We begin with a target and a partner already resting against it. The target is an FAD/FMN-containing dehydrogenase from Ramlibacter, possibly a single domain of it. The binder is a minibinder of 75 residues. Both the structures and the verdicts on binding are computed from modelled interfaces; nothing here is measured.

Target sequence: MTRFPRSALSGFLLASCVLLVGATGNVTQVQPGALLPDMVLKDQHDQRLTVGRDTRIIFVAAEMATSRMMTKALEALPPAALKERQAVYIADISSMPEPISTIVAMPKMRRLPYPVAVARHSGEVAHLPRKPGAVTVVRTEGGTVRAVDFANSPEALATYLK

Starting design: NDAEEDLREAIQAFREYFRKYRKKGSGEESRKELRREFERFERFFEKRRKELEGDAAPEEFRREFEELKREVYGQ

Backbone model:
Amino acid sequence: MTRFPRSALSGFLLASCVLLVGATGNVTQVQPGALLPDMVLKDQHDQRLTVGRDTRIIFVAAEMATSRMMTKALEALPPAALKERQAVYIADISSMPEPISTIVAMPKMRRLPYPVAVARHSGEVAHLPRKPGAVTVVRTEGGTVRAVDFANSPEALATYLK
Amino acid sequence: NDAEEDLREAIQAFREYFRKYRKKGSGEESRKELRREFERFERFFEKRRKELEGDAAPEEFRREFEELKREVYGQ
């Protein structure tokens, strides 16, 4: 009963690991099958927010446009939707000029009715993949990455929280 | 409109930051920090400007950006 006779699917996973090597990055980015290290961040109210083994979905927005996309998706949902899905929304503001992050971004995030984990330094989330114009969506189970997707509309993002 | 509002807010934020810099007095470390933050702002501004459509919004922001650039580089 523990046998998995069609391990051909596992063979594709091994090949994908090899194919990832082509880049120039010095930081290994997570892939399906990888263990996701725990992350301890602070939310927009300076409260501790842990991304750990009980987290199921991670959203990463690293641009003002993708942050607006994310807030639009969440606007149609109850404030507890992230918590109910064991999801964490990370705003990566590490590349944002400090005056803009302090005067513009942080006040806007403080008005949101749900926690936003704020990554202020690039090393905090460098292992999470990025695609310009998209929100990164990492699905996890027990600390293992199951999928990495990129969503480029509020409608696509909302599908992860149903 | 969202990208236009983002640019307007960003320029105003940097003007406030620069105003505080002038009041605080200029040491070498403060001057290096100002230039570093402004270089990051230049990249931010150019990326957002390329995303905008139409001429009216870019021209207004371009004028304000160039004025701020002159103030920061002290020329």
């Amino acid at each position: 009963m523990t046998r998995f006779p069609r391990s051909a699917l596992s063979g594709f996973l091994l090949a994908s690991c090899v194919l990832l090597v082509g880049a120039t990055g010095n930081v290994t980015q997570v892939q399906p099958g990888a263990l996701l290290p725990d992350m301890v961040l602070k939310d927009q109210h300076d409260q501790r927010l842990t991304v750990g083994r009980d987290t199921r979905i991670i959203f990463v927005a690293a641009e003002m446009a993708t942050s607006r996309m994310m807030t639009k998706a969440l606007e149609a949902l109850p404030p507890a939707a992230l918590k109910e899905r064991q999801a964490v929304y990370i705003a990566d503001i590490s590349s944002m000029p400090e005056p803009i992050s302090t005067i513009v971004a942080m006040p806007k995030m403080r008005r949101l009715p749900y926690p936003v984990a704020v990554a202020r330094h690039s090393g905090e989330v460098a292992h999470l993949p990025r695609k310009p114009g998209a929100v990164t969506v990492v699905r996890t189970e027990g600390g293992t990455v199951r999928a990495v997707d990129f969503a480029n509309s509020p409608e696509a993002l909302a599908t992860y929280l149903k | 409109n969202d990208a236009e509002e983002d640019l307007r807010e960003a320029i105003q934020a940097f003007r406030e930051y620069f105003r505080k810099y002038r009041k605080k007095g200029s040491g070498e470390e403060s001057r290096k920090e100002l230039r570093r933050e402004f270089e990051r702002f230049e990249r931010f501004f150019e990326k957002r400007r390329k995303e905008l459509e139409g001429d009216a919004a870019p021209e207004e922001f371009r004028r304000e950006f160039e004025e701020l650039k002159r103030e920061v580089y002290g020329q």

How does the starting design sit? In the model, its first two helices do the gripping. The target offers a greasy strip, Pro97, Pro99, Ile100, Ile103 and Val104, with Met64 nearby and charged residues around it: Arg68, Glu98 and Lys108. From binder helix 1, Asp2 and Asp6 pair with target Arg68, Glu9 pairs with Lys108, and Ala10, Ala13, Phe14 and Tyr17 lie along the strip. From helix 2, Phe41 and Phe44 add aromatic bulk, Arg40 bonds to the target's backbone at Ser94 and Met96, and Glu33 and Glu37 sit near Glu98, a like charge.

Each trial makes one or more swaps in the baseline, the best design so far. Swaps are carried forward only when the result is predicted to bind better.

## Trial 1: Ala13Leu

Q: Would Ala13Leu, on helix 1, likely compromise the hold of the binder on the target?

A: Yes, and by a large margin, in the prediction. The baseline stays. Ala13 is a small side chain resting on target Ile100 and Ile103. With Leu13 the model settles on no trustworthy arrangement, so there are no new contacts to read. One inference is that the extra bulk has no room here.

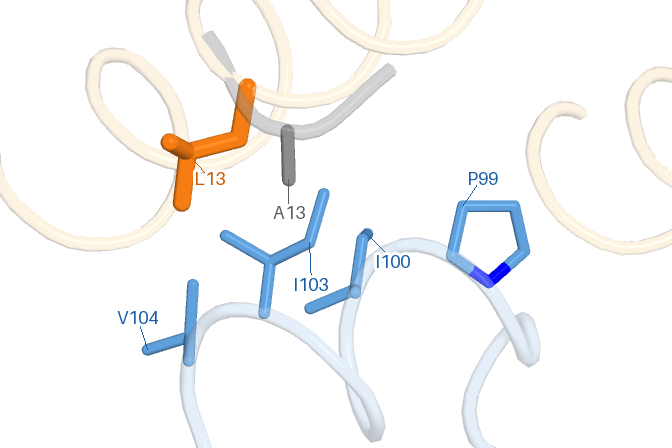
Ala13Leu, with the old side chain in gray, the new one in orange, and target Pro99, Ile100, Ile103 and Val104 in blue. Only one of the repeated predictions is pictured each time, with dashes for its possible hydrogen bonds; the text goes by what most predictions agree on, which may be fewer bonds.

## Trial 2: Asp2Glu

Q: We would like to know, if possible, whether the Asp2Glu variant should be considered a downgrade from the baseline.

A: No, it is essentially a lateral move by prediction, and the baseline keeps Asp2. This residue sits at the start of helix 1, where it touches target Arg68 and forms a salt bridge with it. Glu2 does both as well. The likely reason for the tie is that the negative charge is preserved.

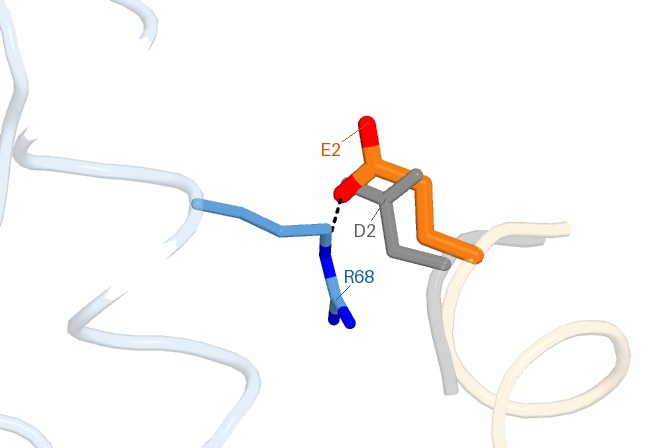
Asp2Glu beside target Arg68, with the old binder laid onto the new pose.

## Trial 3: Asp2Glu/Glu37Phe

Q: Is the Asp2Glu/Glu37Phe variant a stronger binder?

A: No, it is predicted to be a weaker one, plainly so, and neither swap is kept. On helix 2, Glu37 bonds to the backbone of target Glu98 and rests on Pro99, despite the like charge of Glu98. The variant yields no reliable pose, so its contacts cannot explain the loss. Since Asp2Glu alone changes little, suspicion leans towards Phe37, which cannot replace a polar side chain's hydrogen bond.

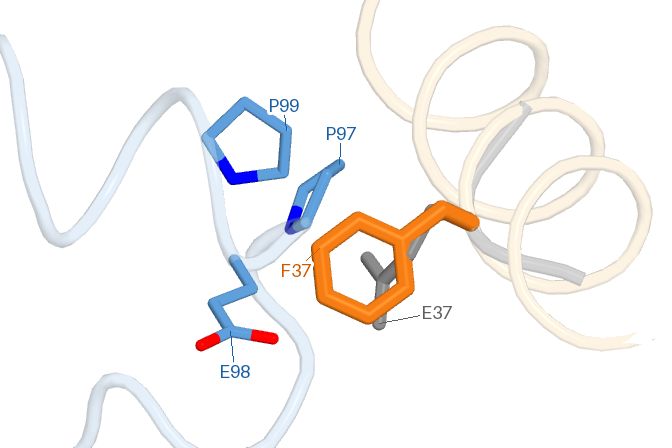
Glu37Phe near target Pro97, Glu98 and Pro99, with the variant laid onto the earlier design's pose.

## Trial 4: Glu16Met

Q: Would Glu16Met likely compromise the hold of the binder on the target?

A: Unlikely; the hold probably stays about the same, and the baseline keeps Glu16. This helix 1 residue rests on target Ile103, and Met16 does likewise. Glu16 has no charged partner on the target, so perhaps little is lost when its charge goes, and the greasier Met16 gains nothing visible.

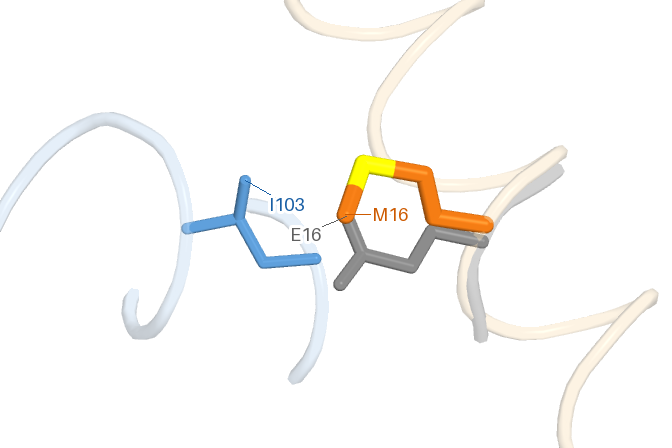
Glu16Met against target Ile103.

## Trial 5: Ala10Leu/Glu37Gln

Q: We would like to know, if possible, whether the Ala10Leu/Glu37Gln variant should be considered a downgrade from the baseline.

A: No, it is a predicted upgrade, and both swaps join the baseline. On helix 1, Ala10 touches target Ile100 alone, while Leu10 reaches Met64 too. On helix 2, Gln37 keeps the bond to the backbone of Glu98 and the contact with Pro99, but sheds the negative charge facing Glu98. Greater greasy contact and less repulsion would both fit, though the trial cannot divide the credit.

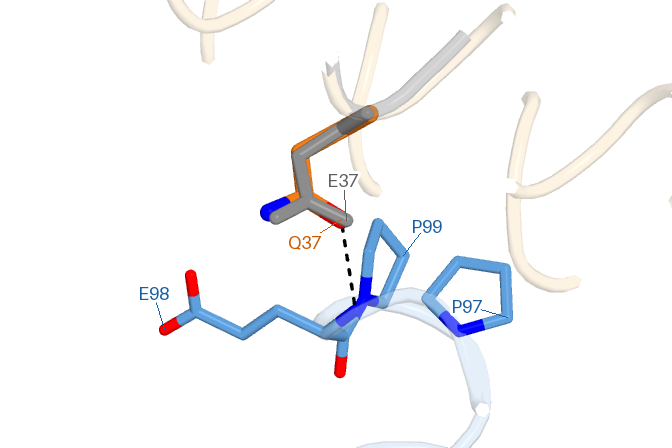
Glu37Gln near target Pro97, Glu98 and Pro99.

## Trial 6: Glu5Gln/Phe44Leu

Q: Is the Glu5Gln/Phe44Leu variant a stronger binder?

A: No, it is predicted to be far weaker, and the baseline stands. Glu5, on helix 1, only grazes target Arg68, and Gln5 loses even that. On helix 2, Phe44 covers Met64, Met96 and Pro97; Leu44 keeps Met64 and picks up Ile100, but lets go of Met96 and Pro97. The smaller, non-aromatic side chain may cover the loop less well, though the two swaps are not separated.

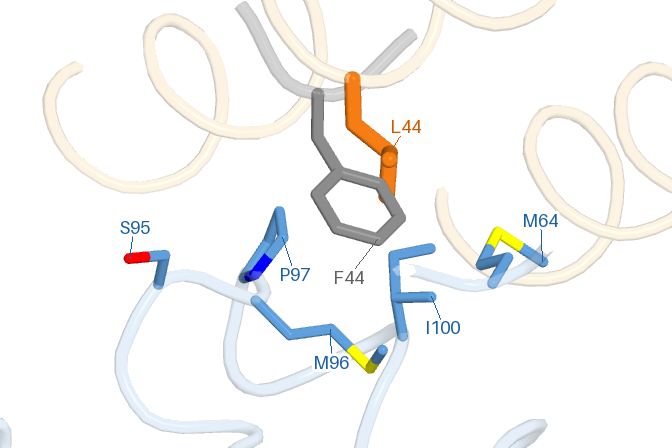
Phe44Leu among target Met64, Ser95, Met96, Pro97 and Ile100.

## Trial 7: Ala13Glu

Q: Would Ala13Glu likely compromise the hold of the binder on the target?

A: Yes, severely, according to the prediction, so Ala13 remains. In the current baseline, Ala13 rests on target Ile103. Glu13 touches Val104 and gains a salt bridge with Arg111, but the whole pose shifts: Leu10 leaves Ile100, Phe14 leaves Pro99, and Asp2 moves off Arg68 to Ala65. A large, charged side chain probably suits this greasy spot poorly, and one new salt bridge does not make up for it.

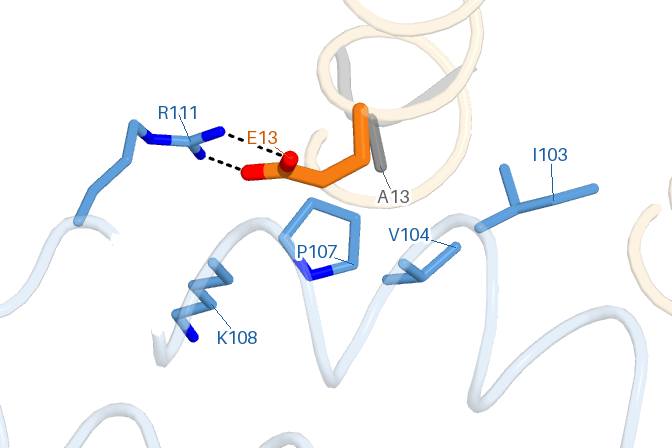
Ala13Glu near target Ile103, Val104, Pro107, Lys108 and Arg111, with the old binder laid onto the new pose.

## Trial 8: Gln37Arg

Q: We would like to know, if possible, whether the Gln37Arg variant should be considered a downgrade from the baseline.

A: Yes, a large downgrade by prediction, and Gln37 stays. It may surprise us, because Arg37 forms a salt bridge with target Glu98 and touches Ile103. Yet it gives up the bond to the backbone of Glu98 and the contact with Pro99, and the pose shifts. Asp2 loses its salt bridge with Arg68, and Ala13 leaves Ile103. The longer side chain may not fit without moving the binder.

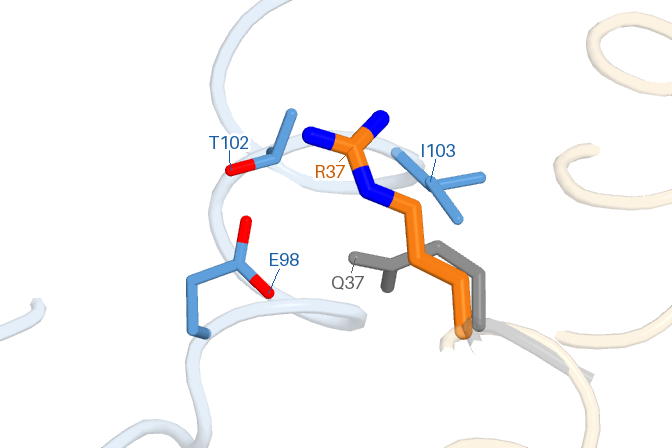
Gln37Arg near target Glu98, Thr102 and Ile103, with the old binder laid onto the new pose.

## Trial 9: Tyr17Trp

Q: Is the Tyr17Trp variant a stronger binder?

A: Yes, it is predicted to be stronger, and Trp17 enters the baseline. Position 17 is on helix 1, and both side chains rest on target Pro99. The listed contacts are therefore the same and do not explain the gain. A fair inference is that the larger aromatic surface of Trp covers the proline better.

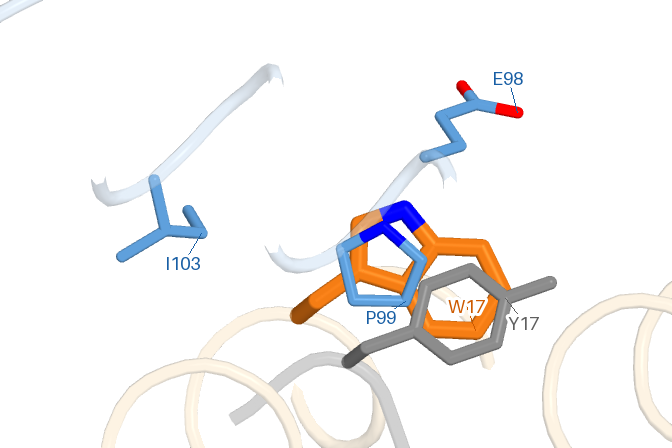
Tyr17Trp beside target Glu98, Pro99 and Ile103.

## Trial 10: Phe14Ser/Phe41Leu

Q: Would Phe14Ser/Phe41Leu likely compromise the hold of the binder on the target?

A: Yes, the predicted loss is large, and both phenylalanines stay. On helix 1, Phe14 lies on target Pro99; Ser14 scarcely grazes Pro99 and Ile100. On helix 2, Leu41 still touches Pro97 and Ile100, as Phe41 does. Contacts from Asp2, Asp6 and Glu9 also fall away. Replacing a big aromatic with small, polar Ser probably opens a gap, but the share owed to Leu41 is unknown.

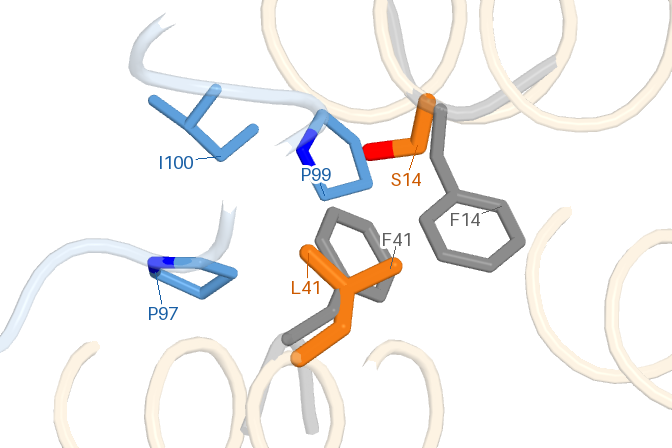
Phe14Ser/Phe41Leu against target Pro97, Pro99 and Ile100.

## Trial 11: Asp6Trp/Arg40Lys

Q: We would like to know, if possible, whether the Asp6Trp/Arg40Lys variant should be considered a downgrade from the baseline.

A: Yes, a steep one in the prediction, and the baseline is unchanged. On helix 1, Asp6 touches target Met64 and pairs with Arg68; Trp6 covers Met64 and Val104 but has no charge to offer Arg68. On helix 2, Arg40 bonds to the backbone of Ser94 and Met96, whereas Lys40 keeps only the bond at Ser94. Either loss could matter, and the trial does not say which weighs more.

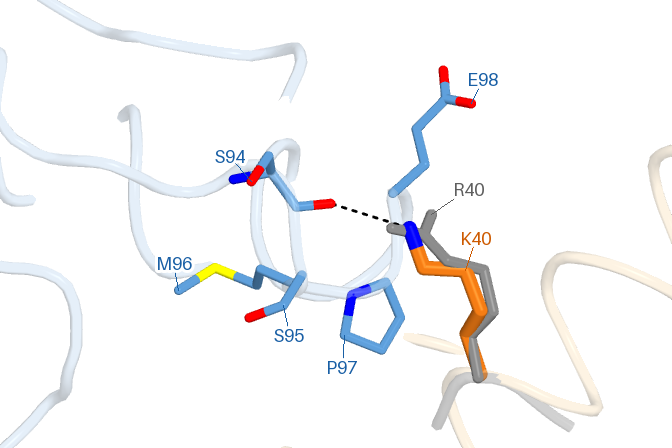
Arg40Lys at the target loop, with Ser94, Ser95, Met96, Pro97 and Glu98.

## Trial 12: Trp17Arg/Phe44Leu

Q: Is the Trp17Arg/Phe44Leu variant a stronger binder?

A: No, it is predicted to be a much weaker binder, and neither swap is kept. Arg17 leaves target Pro99 for Ile103. Leu44 keeps none of Phe44's contacts with Met64, Met96 and Pro97, touching Ile100 instead. The pose shifts, and Leu10 and Phe14 lose their places on Ile100 and Pro99. Two aromatic side chains vanish at once, which probably hurts a greasy interface, but their shares cannot be told apart.

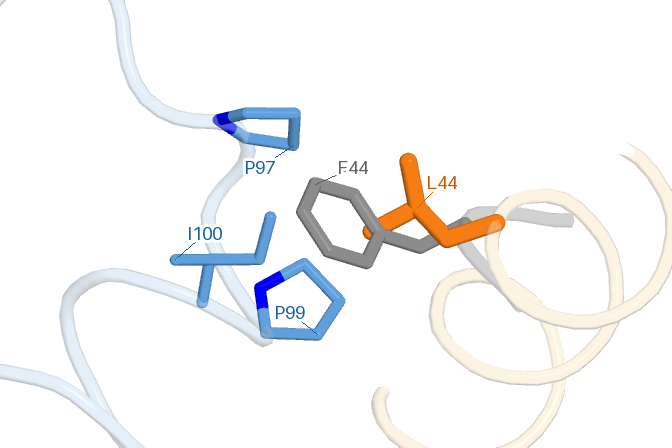
Phe44Leu near target Pro97, Pro99 and Ile100, with the old binder laid onto the new pose.

## Trial 13: Ala13Gly

Q: Would Ala13Gly likely compromise the hold of the binder on the target?

A: Unlikely; the hold probably tightens, and Gly13 joins the baseline. Ala13 rests on target Ile103, while Gly13 only brushes Pro99, Ile100, Ile103 and Val104. Elsewhere the changes are mixed: Asp2 gains a salt bridge with Lys72, but Glu9 loses Val104. The contacts do not clearly account for the gain. Removing the side chain may let the helix sit more comfortably at a crowded spot.

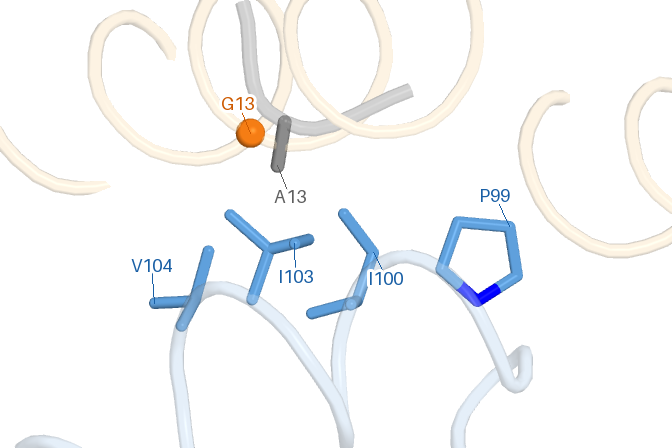
Ala13Gly facing target Pro99, Ile100, Ile103 and Val104.

## Trial 14: Lys20Arg/Glu33Lys/Pro58Arg

Q: We would like to know, if possible, whether the Lys20Arg/Glu33Lys/Pro58Arg variant should be considered a downgrade from the baseline.

A: No, an upgrade, as predicted, and all three swaps are carried forward. On helix 1, Lys20 barely reaches target Ile103, while Arg20 rests on it. On helix 2, Glu33 faces Glu98 with a like charge; Lys33 forms a salt bridge there instead. Position 58, on helix 3, has no steady contact before or after. Turning repulsion into attraction at Glu98 is a plausible reason, but the swaps arrive together and none can claim the gain.

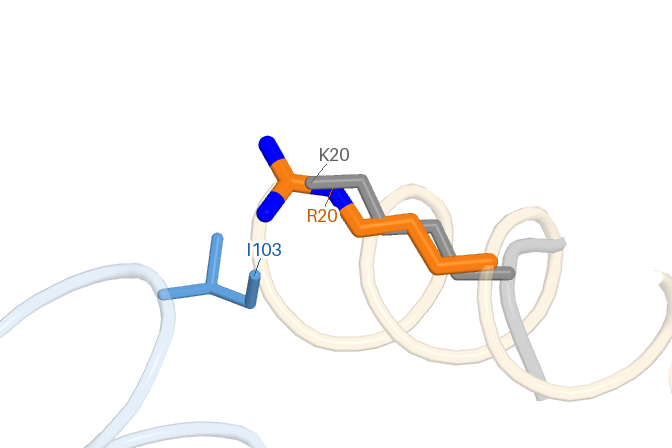
Lys20Arg beside target Ile103.

## Trial 15: Phe41Lys/Phe44Tyr

Q: Is the Phe41Lys/Phe44Tyr variant a stronger binder?

A: No, the prediction makes it far weaker, and both phenylalanines remain on helix 2. Phe41 rests on target Ile100, but Lys41 touches Ile103. Phe44 covers Met96 and Pro97, while Tyr44 keeps Pro97, loses Met96 and gains Ile100. The pose shifts as well, and Asp2 leaves Arg68. A charged side chain among greasy residues is a likely burden, though Tyr44 may contribute to the loss.

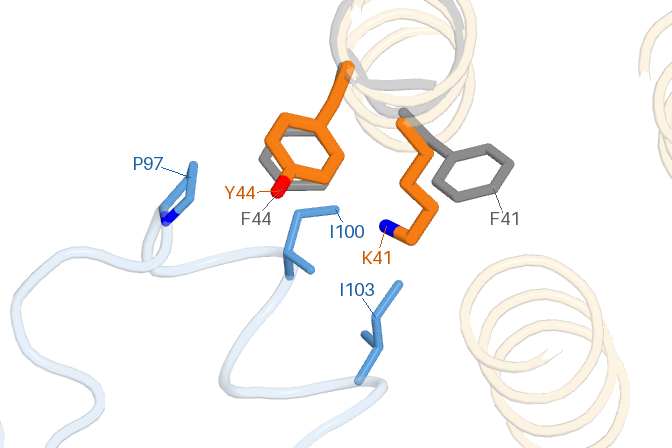
Phe41Lys/Phe44Tyr near target Pro97, Ile100 and Ile103, with the old binder laid onto the new pose.

## Trial 16: Trp17Ile

Q: Would Trp17Ile likely compromise the hold of the binder on the target?

A: Yes, it probably does so badly, and Trp17 stays. Trp17 rests on target Pro99 and Ile103; Ile17 touches both and Ile100 besides. Counting its own contacts would thus mislead us. Around it, Leu10 leaves Ile100, Glu9 leaves Val104, and Phe14 trades Pro99 for Ile100. Ile is greasy but smaller and not aromatic, so it may fill the space less well and unsettle its neighbors.

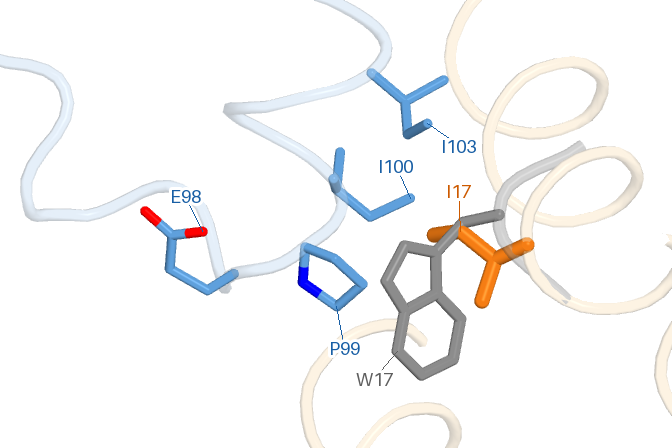
Trp17Ile with target Glu98, Pro99, Ile100 and Ile103.

## Trial 17: Asp2Gln/Asp6Asn/Lys33Phe

Q: We would like to know, if possible, whether the Asp2Gln/Asp6Asn/Lys33Phe variant should be considered a downgrade from the baseline.

A: Yes, a large downgrade by prediction, and nothing is carried forward. On helix 1, Gln2 and Asn6 still hydrogen-bond to target Arg68, but both salt bridges are gone. On helix 2, Phe33 finds no steady contact, where Lys33 pairs with Glu98. The pose shifts, and Glu9 turns to Arg68. Losing three charges that match the target probably hurts, though their separate costs are unknown.

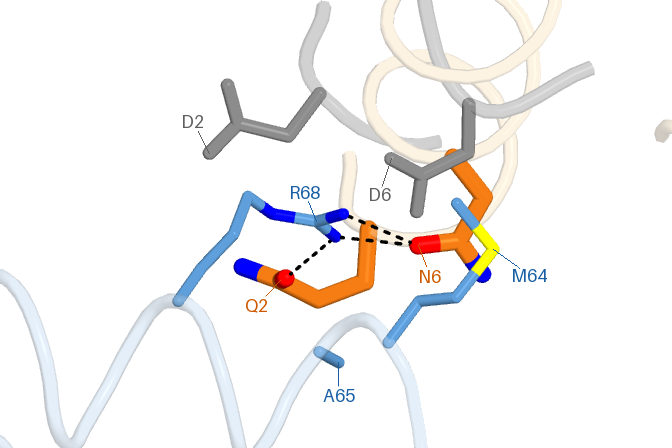
Asp2Gln/Asp6Asn around target Met64, Ala65 and Arg68.

## Trial 18: Asp6Glu/Phe41Met/Arg48Lys

Q: Is the Asp6Glu/Phe41Met/Arg48Lys variant a stronger binder?

A: No, it is predicted to bind far more weakly, so the baseline holds. Glu6, on helix 1, keeps the contact with target Met64 and the salt bridge with Arg68. On helix 2, Met41 touches Pro97, Pro99 and Ile100, more than Phe41 does, and Lys48 just grazes Met64, where Arg48 has no steady contact. Meanwhile Asp2 loses Arg68 altogether. The contacts give no clear culprit; losing the aromatic ring at 41 is one possibility.

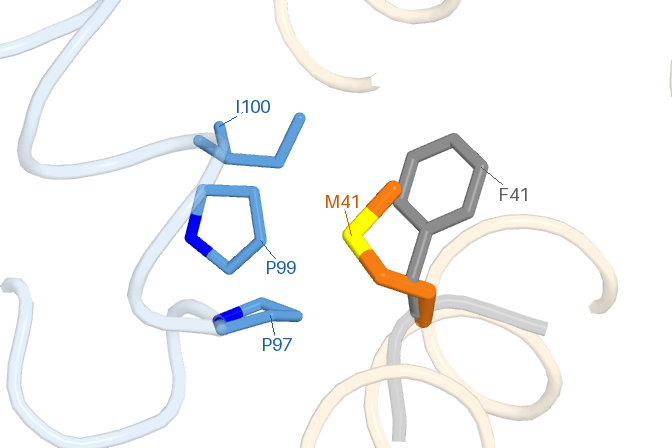
Phe41Met against target Pro97, Pro99 and Ile100.

## Trial 19: Asp6Glu/Glu9Tyr/Gly13Val

Q: Would Asp6Glu/Glu9Tyr/Gly13Val, all on helix 1, likely compromise the hold of the binder on the target?

A: Yes, heavily, by prediction, and the baseline is unchanged. Glu6 again keeps target Met64 and Arg68. Tyr9 still touches Val104 but loses the salt bridge with Lys108. Val13 rests on Ile100, Ile103 and Val104, which Gly13 only brushes. Yet Asp2 loses Arg68 and Glu16 loses Ile103. Added bulk at 13 and the missing charge at 9 are both plausible causes, and they are not separated.

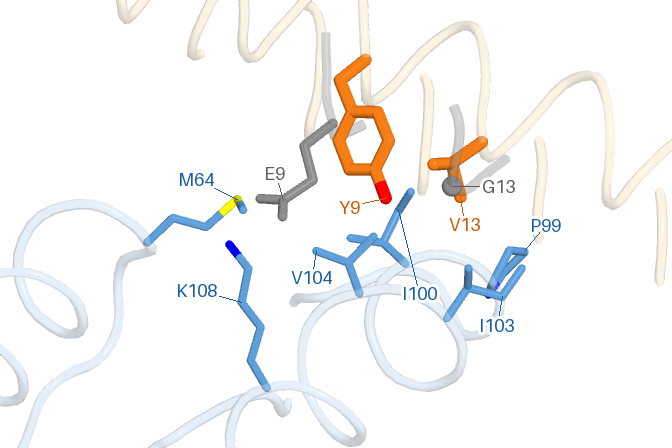
Glu9Tyr/Gly13Val near target Met64, Pro99, Ile100, Ile103, Val104 and Lys108.

## What this target wants from a binder

The best design overall is the baseline left by trial 14. It carries Ala10Leu, Ala13Gly, Tyr17Trp, Lys20Arg, Glu33Lys, Glu37Gln and Pro58Arg, and is predicted to bind far better than the starting design.

Final design: NDAEEDLRELIQGFREWFRRYRKKGSGEESRKKLRRQFERFERFFEKRRKELEGDAAREEFRREFEELKREVYGQ

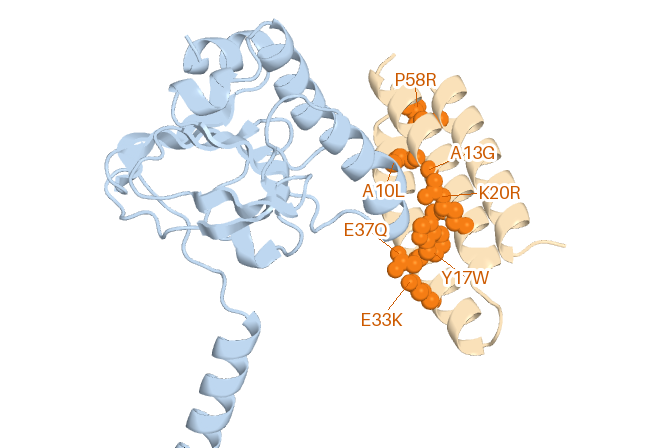
The whole final complex, with the target in pale blue, the binder in pale orange, and the side chains that differ from the start as orange spheres.

What do the predictions favor? Along the target's greasy strip, they favor broad aromatic side chains on the binder. Position 17 is the clearest case: Trp beats Tyr, and Ile alone is far worse. Phe14, Phe41 and Phe44 look valuable too, since every variant that replaces one falls well short, but those swaps always come with others. Leu10 arrives in a better design, its credit shared with Gln37.

Position 13 wants almost nothing. Gly beats Ala, while Leu and Glu are each far worse alone, and Val fails in company. More contact at this spot does not mean a better predicted hold.

At the edges, charge should answer charge. Acids at 2 and 6 suit target Arg68; Glu serves as well as Asp at 2, while position 6 is never tested alone. Glu9 faces Lys108, and Lys33 faces Glu98, with support only from combined swaps. Position 37 prefers neutral, polar Gln to Arg, even though Arg can pair with Glu98. Arg40 holds the loop's backbone, and its one replacement, Lys, comes in a losing pair. Position 16 is tolerant, at least of Met.

What should a designer avoid, then? Bulk at 13, a lost aromatic at 17, and any new salt bridge bought by shifting the whole pose.